# Lys110 and the strands around it: a nanobody on a helix-turn-helix protein

Lys110 is the most distinctive residue of this site: a positive charge on a loop, with the negative Asp111 right beside it. Around the pair lies a mostly greasy surface, made of strand residues such as Leu99, Ile104, Val106, Ile152 and Leu154. A binder here must satisfy charge and cover oil at once.

The target is a helix-turn-helix domain protein from Veillonella; such domains typically bind DNA. The binder is a nanobody, a single antibody domain that reaches its target mainly through three loops, CDR1, CDR2 and CDR3. Every structure and every verdict on binding below came out of computation, and nothing was tested at the bench. Residues are numbered sequentially along each chain, not by an antibody scheme.

Target sequence: MIISTLKNILYERDLTAYRVATETNSSRTFIQNLISNKFQQLNVEYLNNLCKYLNLNFTDFLYYYPFNIDITLDNNIFKVIVNYDNDEFLEMSLYVTLLSENKIPVVNIKDSDFENWRSFYEDHENILLELTLESIEEIYRKKQNYNLEPFIFLTRVSLLTDVNL

Starting nanobody sequence: QVQLVESGGGLVRTGGSLRLSCAASGSSVIIAFAKWYRQAPGLQREWIATIYADIPPDYASSVEGRFTGSRENEETVYLYLNNLEPEDTAVYYCEVFDVNSLQFYWGQGTQVTVSS

In the starting model, the binder's Asp58 formed a salt bridge with target Lys110, while its Lys35 did the same with target Asp111. Binder Phe33, Phe97, Val99, Leu102 and Phe104 covered greasy target residues. This was the first parent sequence; each variant was compared with the best design so far.

## 1. Thr50Ile with Glu95Pro

Should Thr50Ile and Glu95Pro be adopted, the target would be held far more weakly, the model predicted, and the parent sequence stood. Thr50, in CDR2, had hydrogen-bonded to target Asp111. Glu95, in CDR3, had no lasting contact with the target. The variant gave no trustworthy placement, so its new contacts cannot be read. Isoleucine cannot make a side-chain hydrogen bond, which may have contributed, but the proline changed at the same time and the two effects cannot be separated.

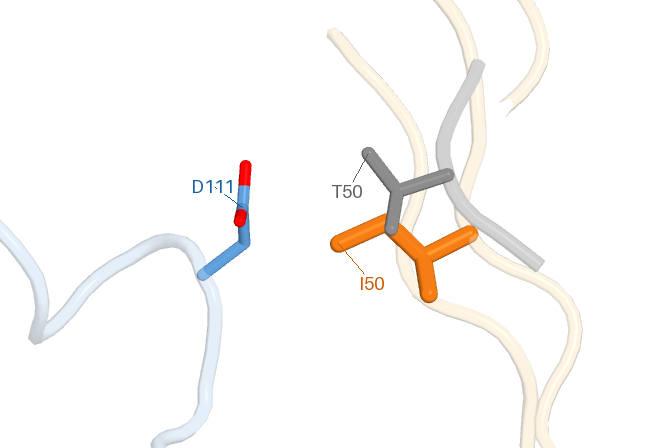
Close-up of Thr50Ile, with target Asp111 drawn. In every panel, a dashed line is a polar contact in that particular model; a bond that most other predictions lack is treated as absent in the text.

## 2. Ile31Tyr with Leu102Val

Binding of the binder after Ile31Tyr and Leu102Val was predicted to be far worse than that of the parent sequence, which was kept. Ile31, in CDR1, had only grazed target Leu99. Leu102, in CDR3, had rested on target Ile152. No reliable pose emerged for the variant. Valine is greasy like leucine but smaller, so it perhaps covered Ile152 less well; whether that or the bulkier, more polar tyrosine mattered more is unknown.

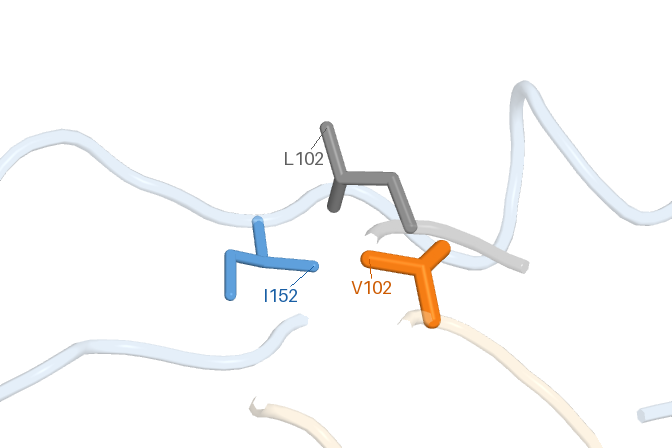
Close-up of Leu102Val, with target Ile152 drawn.

## 3. Phe33Tyr with Ala53Glu

Due to Phe33Tyr and Ala53Glu, the interaction was severely undermined in the prediction, and the parent sequence did not change. Phe33, in CDR1, had lain against target Leu154, and Ala53, in CDR2, against target Thr97. Afterwards the model could not place the binder with confidence. Both changes brought polarity to spots that had held purely greasy side chains, a plausible reason for the loss, though neither change can be blamed alone.

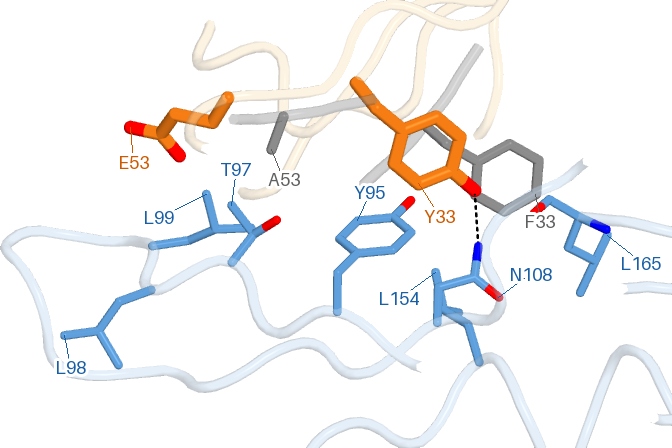
Close-up of Phe33Tyr and Ala53Glu, with target residues including Thr97, Leu99 and Leu154 drawn.

## 4. Tyr52Gly with Asp58Leu

In the event of Tyr52Gly and Asp58Leu, affinity for the target would probably fall sharply, according to the model, so the parent sequence was retained. Both residues sit in CDR2. Tyr52 had covered target Lys110 and hydrogen-bonded to the backbone of Asp111, while Asp58 had paired its negative charge with Lys110. The variant lost a dependable pose. Glycine has no side chain to offer and leucine no charge, so together the changes probably left Lys110 without its partners.

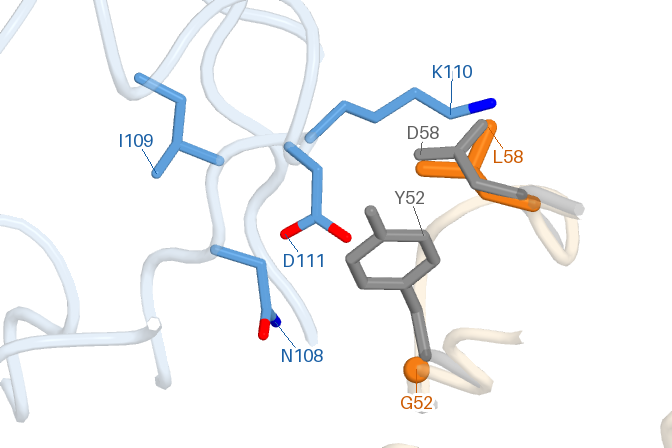
Close-up of Asp58Leu and Tyr52Gly laid onto the earlier design's pose, with target Asn108, Ile109, Lys110 and Asp111 drawn.

## 5. Ile30Leu with Asp58Glu

Were the binder to take on Ile30Leu and Asp58Glu, the result would be a loss of binding, by the model's estimate, and the parent sequence was kept. This time the pose remained readable. In CDR1, Leu30 touched target Leu99 and Ser100 only lightly, where Ile30 had rested on both. In CDR2, Glu58 still lay against Lys110 but no longer formed the salt bridge; it hydrogen-bonded instead to Ser112 and to the backbone of Asp111 and Ser112. Glutamate carries the same charge as aspartate on a longer side chain, and that extra reach may have drawn it away from Lys110 while leaving it near the like-charged Asp111. The share owed to Leu30 is unresolved.

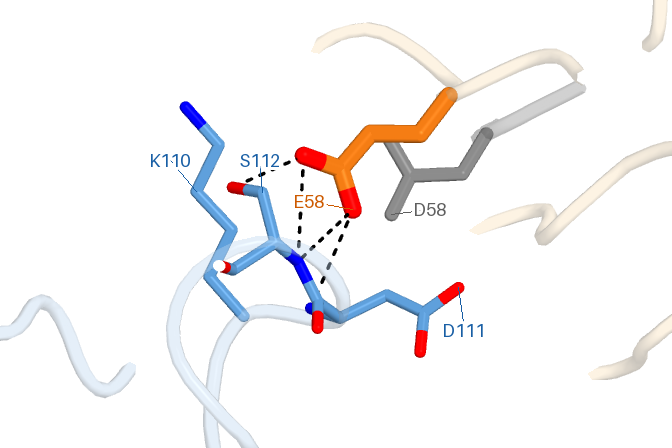
Close-up of Asp58Glu, with target Lys110, Asp111 and Ser112 drawn.

## 6. Ile31Asp with Phe104Asn

Should Ile31Asp and Phe104Asn be adopted, the target would be held far more weakly, the computation suggested, and the parent sequence stayed in place. Ile31, in CDR1, had made only slight contact with target Leu99, whereas Phe104, in CDR3, had covered target Val157. The variant yielded no pose worth trusting. Asparagine is smaller and polar, so it was probably a poor substitute for an aromatic ring against valine, but the new charge at position 31 clouds the case.

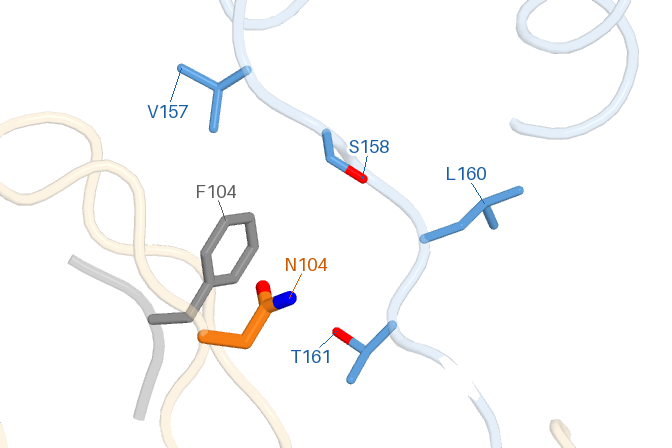
Close-up of Phe104Asn laid onto the earlier design's pose, with target Val157, Ser158, Leu160 and Thr161 drawn.

## 7. Ala32Phe with Asp54Gln

Binding of the binder after Ala32Phe and Asp54Gln was predicted to be far worse than that of the parent sequence, which was carried on. Ala32, in CDR1, had sat lightly among target Leu99, Val106, Asn108 and Leu154. Asp54, in CDR2, had rested on Thr97. Confidence in the pose disappeared. Phenylalanine is much larger than alanine and may simply have been too big for a spot with several target neighbors, although the part played by Gln54 was not isolated.

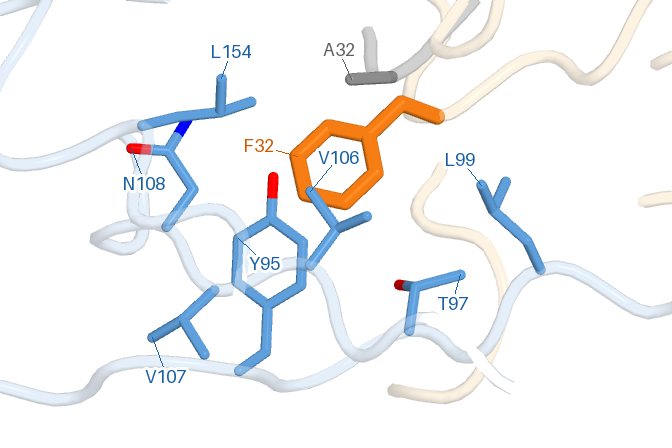
Close-up of Ala32Phe, with target residues including Leu99, Val106, Asn108 and Leu154 drawn.

## 8. Phe33Leu with Glu95Leu

Due to Phe33Leu and Glu95Leu, the interaction was greatly reinforced in the prediction, and this variant became the new parent sequence. Leu33, in CDR1, still lay against target Leu154, as Phe33 had. Leu95, in CDR3, reached target Val163, where Glu95 had held nothing steadily. Elsewhere, Ala32 now rested on Val106 and Phe97 on Ile152, while Ile30 drew away from Ser100 and Asp58 lost its packing against Lys110. Leucine keeps the greasy character of phenylalanine in a smaller form, which may have suited position 33, but the gain belongs to the pair.

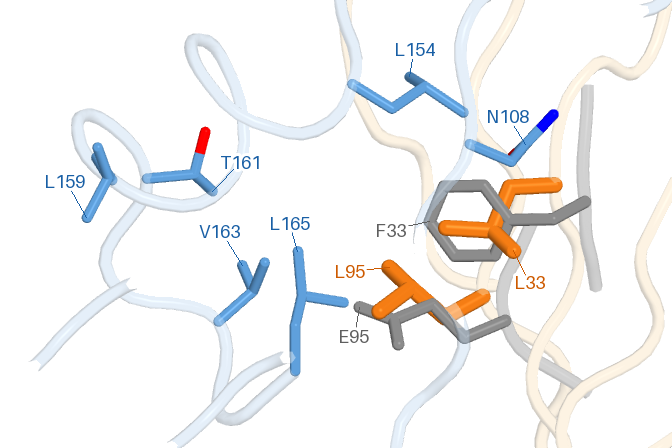
Close-up of Phe33Leu and Glu95Leu, with target residues including Leu154 and Val163 drawn.

## 9. Lys35Asn with Leu95Glu

In the event of Lys35Asn and Leu95Glu, affinity for the target would probably increase, the model indicated, and the variant became the parent sequence. The second change restored the starting residue at position 95, giving up the contact with target Val163. In CDR1, Lys35 had formed a salt bridge with Asp111 and touched Leu165; Asn35 instead rested on target Arg156 and hydrogen-bonded to its backbone. The whole pose shifted. Binder Tyr37 now hydrogen-bonded to Arg156, with Trp47 and Thr50 lying against it, while the hydrogen bonds from Thr50 and Tyr52 to Asp111 were lost. Removing a positive charge probably made it easier to settle beside the positive Arg156.

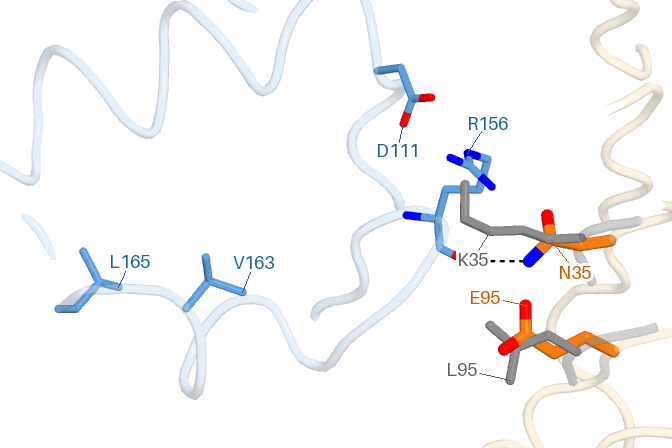
Close-up of Lys35Asn and Leu95Glu, with target Asp111, Arg156, Val163 and Leu165 drawn.

## 10. Ala32Lys with Tyr52Trp

Were the binder to take on Ala32Lys and Tyr52Trp, the result would be a severe loss of binding, the model predicted, and the parent sequence remained. Ala32, in CDR1, had rested on target Val106, and Tyr52, in CDR2, on Asn108 and Lys110. No credible pose was found. A long, charged lysine was probably unwelcome against greasy Val106; the contribution of the larger tryptophan ring cannot be told apart.

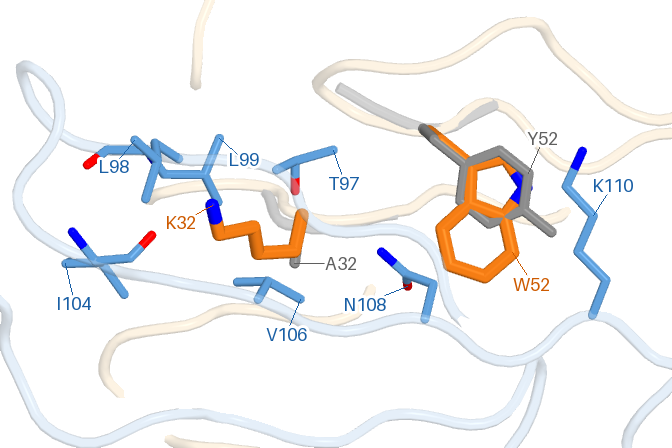
Close-up of Tyr52Trp and Ala32Lys laid onto the earlier design's pose, with target residues including Val106, Asn108 and Lys110 drawn.

## 11. Leu33Ser with Val99Gly

Should Leu33Ser and Val99Gly be adopted, the target would be held more weakly, the model predicted, so the parent sequence was unchanged. Leu33, in CDR1, had covered target Arg156; Ser33 made only faint contact with Asn108 and Leu154. Val99, in CDR3, had rested on Ile152, which Gly99 scarcely reached. Thr50 also came away from Arg156. Both changes stripped away greasy bulk, and that shared loss is the likely reason.

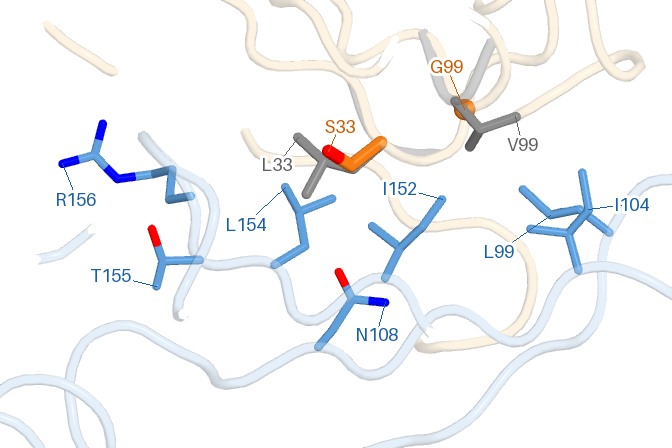
Close-up of Val99Gly and Leu33Ser, with target residues including Asn108, Ile152, Leu154 and Arg156 drawn.

## 12. Asn35Glu with Pro56Trp

Binding of the binder after Asn35Glu and Pro56Trp was predicted to be worse than that of the parent sequence, which was retained. In CDR1, Glu35 gained a salt bridge with target Arg156 but lost asparagine's hydrogen bond to that residue's backbone. In CDR2, Trp56 hydrogen-bonded through its own backbone to Lys110, which Pro56 had only brushed. Asp54 picked up Thr97, while Ile55 let go of it and Phe104 left Arg156. These mixed gains and losses do not clearly explain the decline.

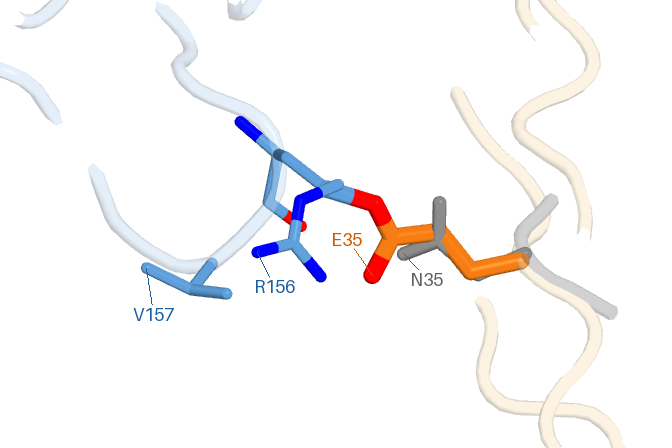
Close-up of Asn35Glu, with target Arg156 and Val157 drawn.

## 13. Asn35Ile with Ala53Gly

Due to Asn35Ile and Ala53Gly, the interaction was undermined in the prediction, and the parent sequence was kept. Ile35, in CDR1, still lay against target Arg156 but lost the hydrogen bond to its backbone, as a side chain without polar atoms must. In CDR2, Gly53 had little left to set against Thr97, and neighboring Ile55 lost its hold there too. Either change could have weakened the predicted binding.

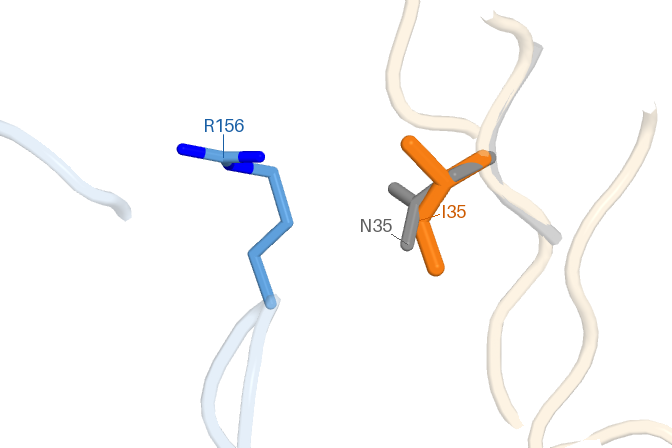
Close-up of Asn35Ile, with target Arg156 drawn.

## 14. Leu33Tyr with Phe104Ser

In the event of Leu33Tyr and Phe104Ser, affinity for the target would probably decrease greatly, by the model's reckoning, and the parent sequence held its place. Leu33, in CDR1, had rested on target Arg156, and Phe104, in CDR3, had spread over Arg156, Val157 and Ser158. The variant had no dependable pose. Serine is small and polar, and likely could not replace the broad cover of phenylalanine, though Tyr33 may have done harm as well.

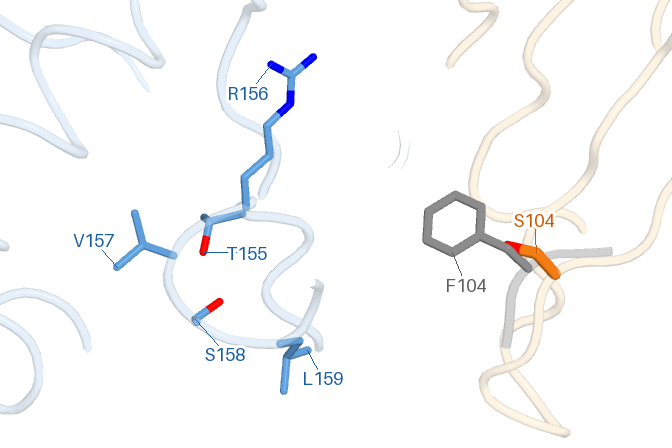
Close-up of Phe104Ser, with target residues including Arg156, Val157 and Ser158 drawn.

## 15. Leu33Tyr with Phe104Ala

Were the binder to take on Leu33Tyr and Phe104Ala, the result would be a severe loss of binding, the computation suggested, and the parent sequence stood. Here the contacts could be read. In CDR1, Tyr33 moved from target Arg156 to Leu154. In CDR3, Ala104 kept no lasting contact where Phe104 had touched three residues, and Ala32 came away from Val106. Alanine is greasy but small, so lost size at position 104 is a likely factor, with Tyr33 again a possible accomplice.

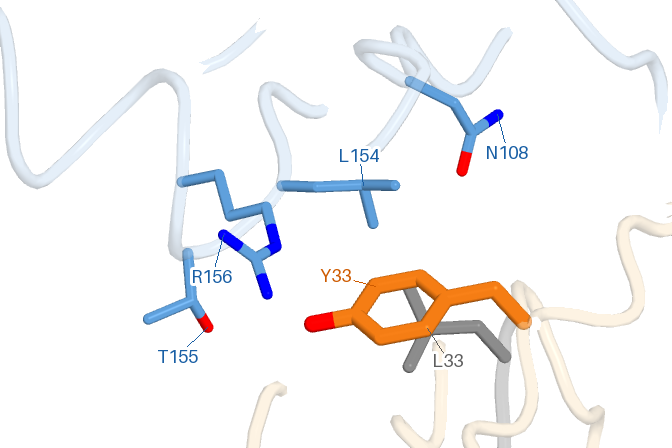
Close-up of Leu33Tyr, with target Asn108, Leu154, Thr155 and Arg156 drawn.

## 16. Leu33Glu with Asn35Glu

Should Leu33Glu and Asn35Glu be adopted, the target would be held far more weakly, the model predicted, and the parent sequence was left as it was. Both changes fell in CDR1, and both new glutamates formed salt bridges with target Arg156. Yet Tyr37, Trp47 and Thr50 all lost their contacts with that residue, while Thr50 and Tyr52 returned to hydrogen bonds with Asp111. Glu35 also sat near Asp111, and repulsion between the like charges may have offset part of what the salt bridges offered.

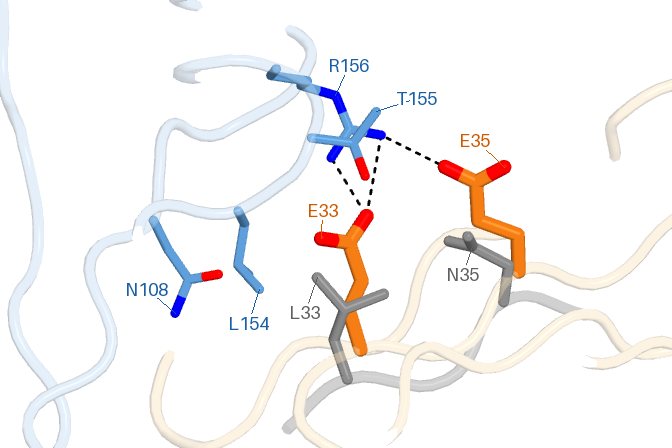
Close-up of Leu33Glu and Asn35Glu, with target Asn108, Leu154, Thr155 and Arg156 drawn.

## 17. Thr50Ser with Asp58Ile

Binding of the binder after Thr50Ser and Asp58Ile was predicted to be far worse than that of the parent sequence, which was kept. Both residues lie in CDR2. Thr50 had rested on target Arg156, and Asp58 had held Lys110 by a salt bridge. The variant produced no convincing pose. Isoleucine cannot answer a positive charge, so the lost salt bridge is a reasonable suspect; the milder change to serine was not tested alone.

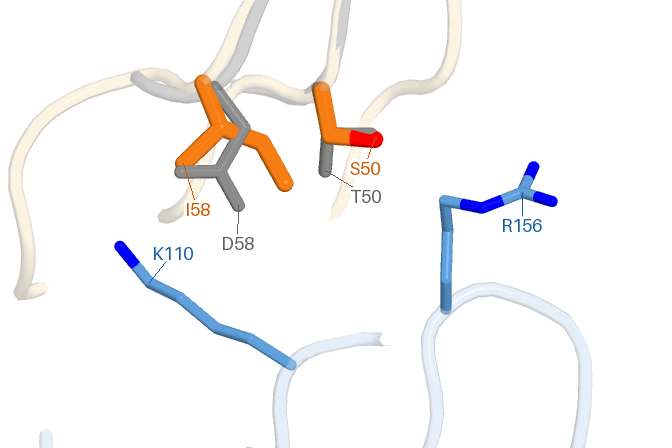
Close-up of Asp58Ile and Thr50Ser laid onto the earlier design's pose, with target Lys110 and Arg156 drawn.

## The best design

The best design was the variant carrying Lys35Asn and the restored Glu95. It differed from the starting nanobody only by Phe33Leu and Lys35Asn, and was predicted to bind far better.

Final nanobody sequence: QVQLVESGGGLVRTGGSLRLSCAASGSSVIIALANWYRQAPGLQREWIATIYADIPPDYASSVEGRFTGSRENEETVYLYLNNLEPEDTAVYYCEVFDVNSLQFYWGQGTQVTVSS

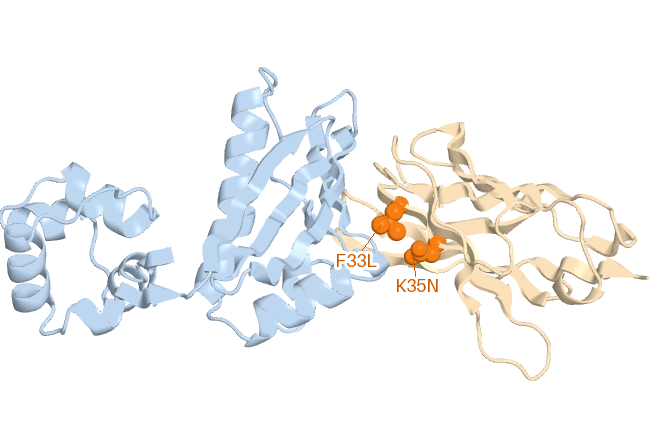
The whole final complex, with the target in pale blue, the binder in pale orange and the side chains that differ from the start as orange spheres.

## What this target wants from a binder

The predictions favor a binder that answers Lys110 with a negative charge, settles closely around Arg156, and covers the greasy strands between them. Almost every lesson comes from paired changes, so each is a leaning, not a proof.

At position 58, aspartate was favored. Leucine, isoleucine and even the like-charged glutamate all appeared in weaker predicted variants, so both charge and length seem to matter. Tyrosine at position 52 helps cover Lys110; neither glycine nor tryptophan appeared in a favored variant.

Position 33 seems to want a greasy side chain of moderate size. Leucine was favored over the original phenylalanine, while variants with tyrosine, serine or glutamate fared worse. At position 35, asparagine suited Arg156 best among the residues tried. A salt bridge from glutamate did not rescue predicted binding, a reminder that a new charge pair does not guarantee a gain.

In CDR3, position 104 calls for a large aromatic side chain: asparagine, serine and alanine all came with steep predicted losses. Val99 and Leu102 offer greasy cover for Ile152 and are best left alone. Small alanines at positions 32 and 53 also look worth keeping, since larger or charged replacements, and glycine at 53, came with weaker predictions. Threonine at position 50 was likewise never bettered.

Position 95 is less certain, as both leucine and glutamate occurred in favored variants. What to avoid is clearer: polar or charged groups set against the greasy strands, bulk where alanine sits, and the loss of the negative partner to Lys110.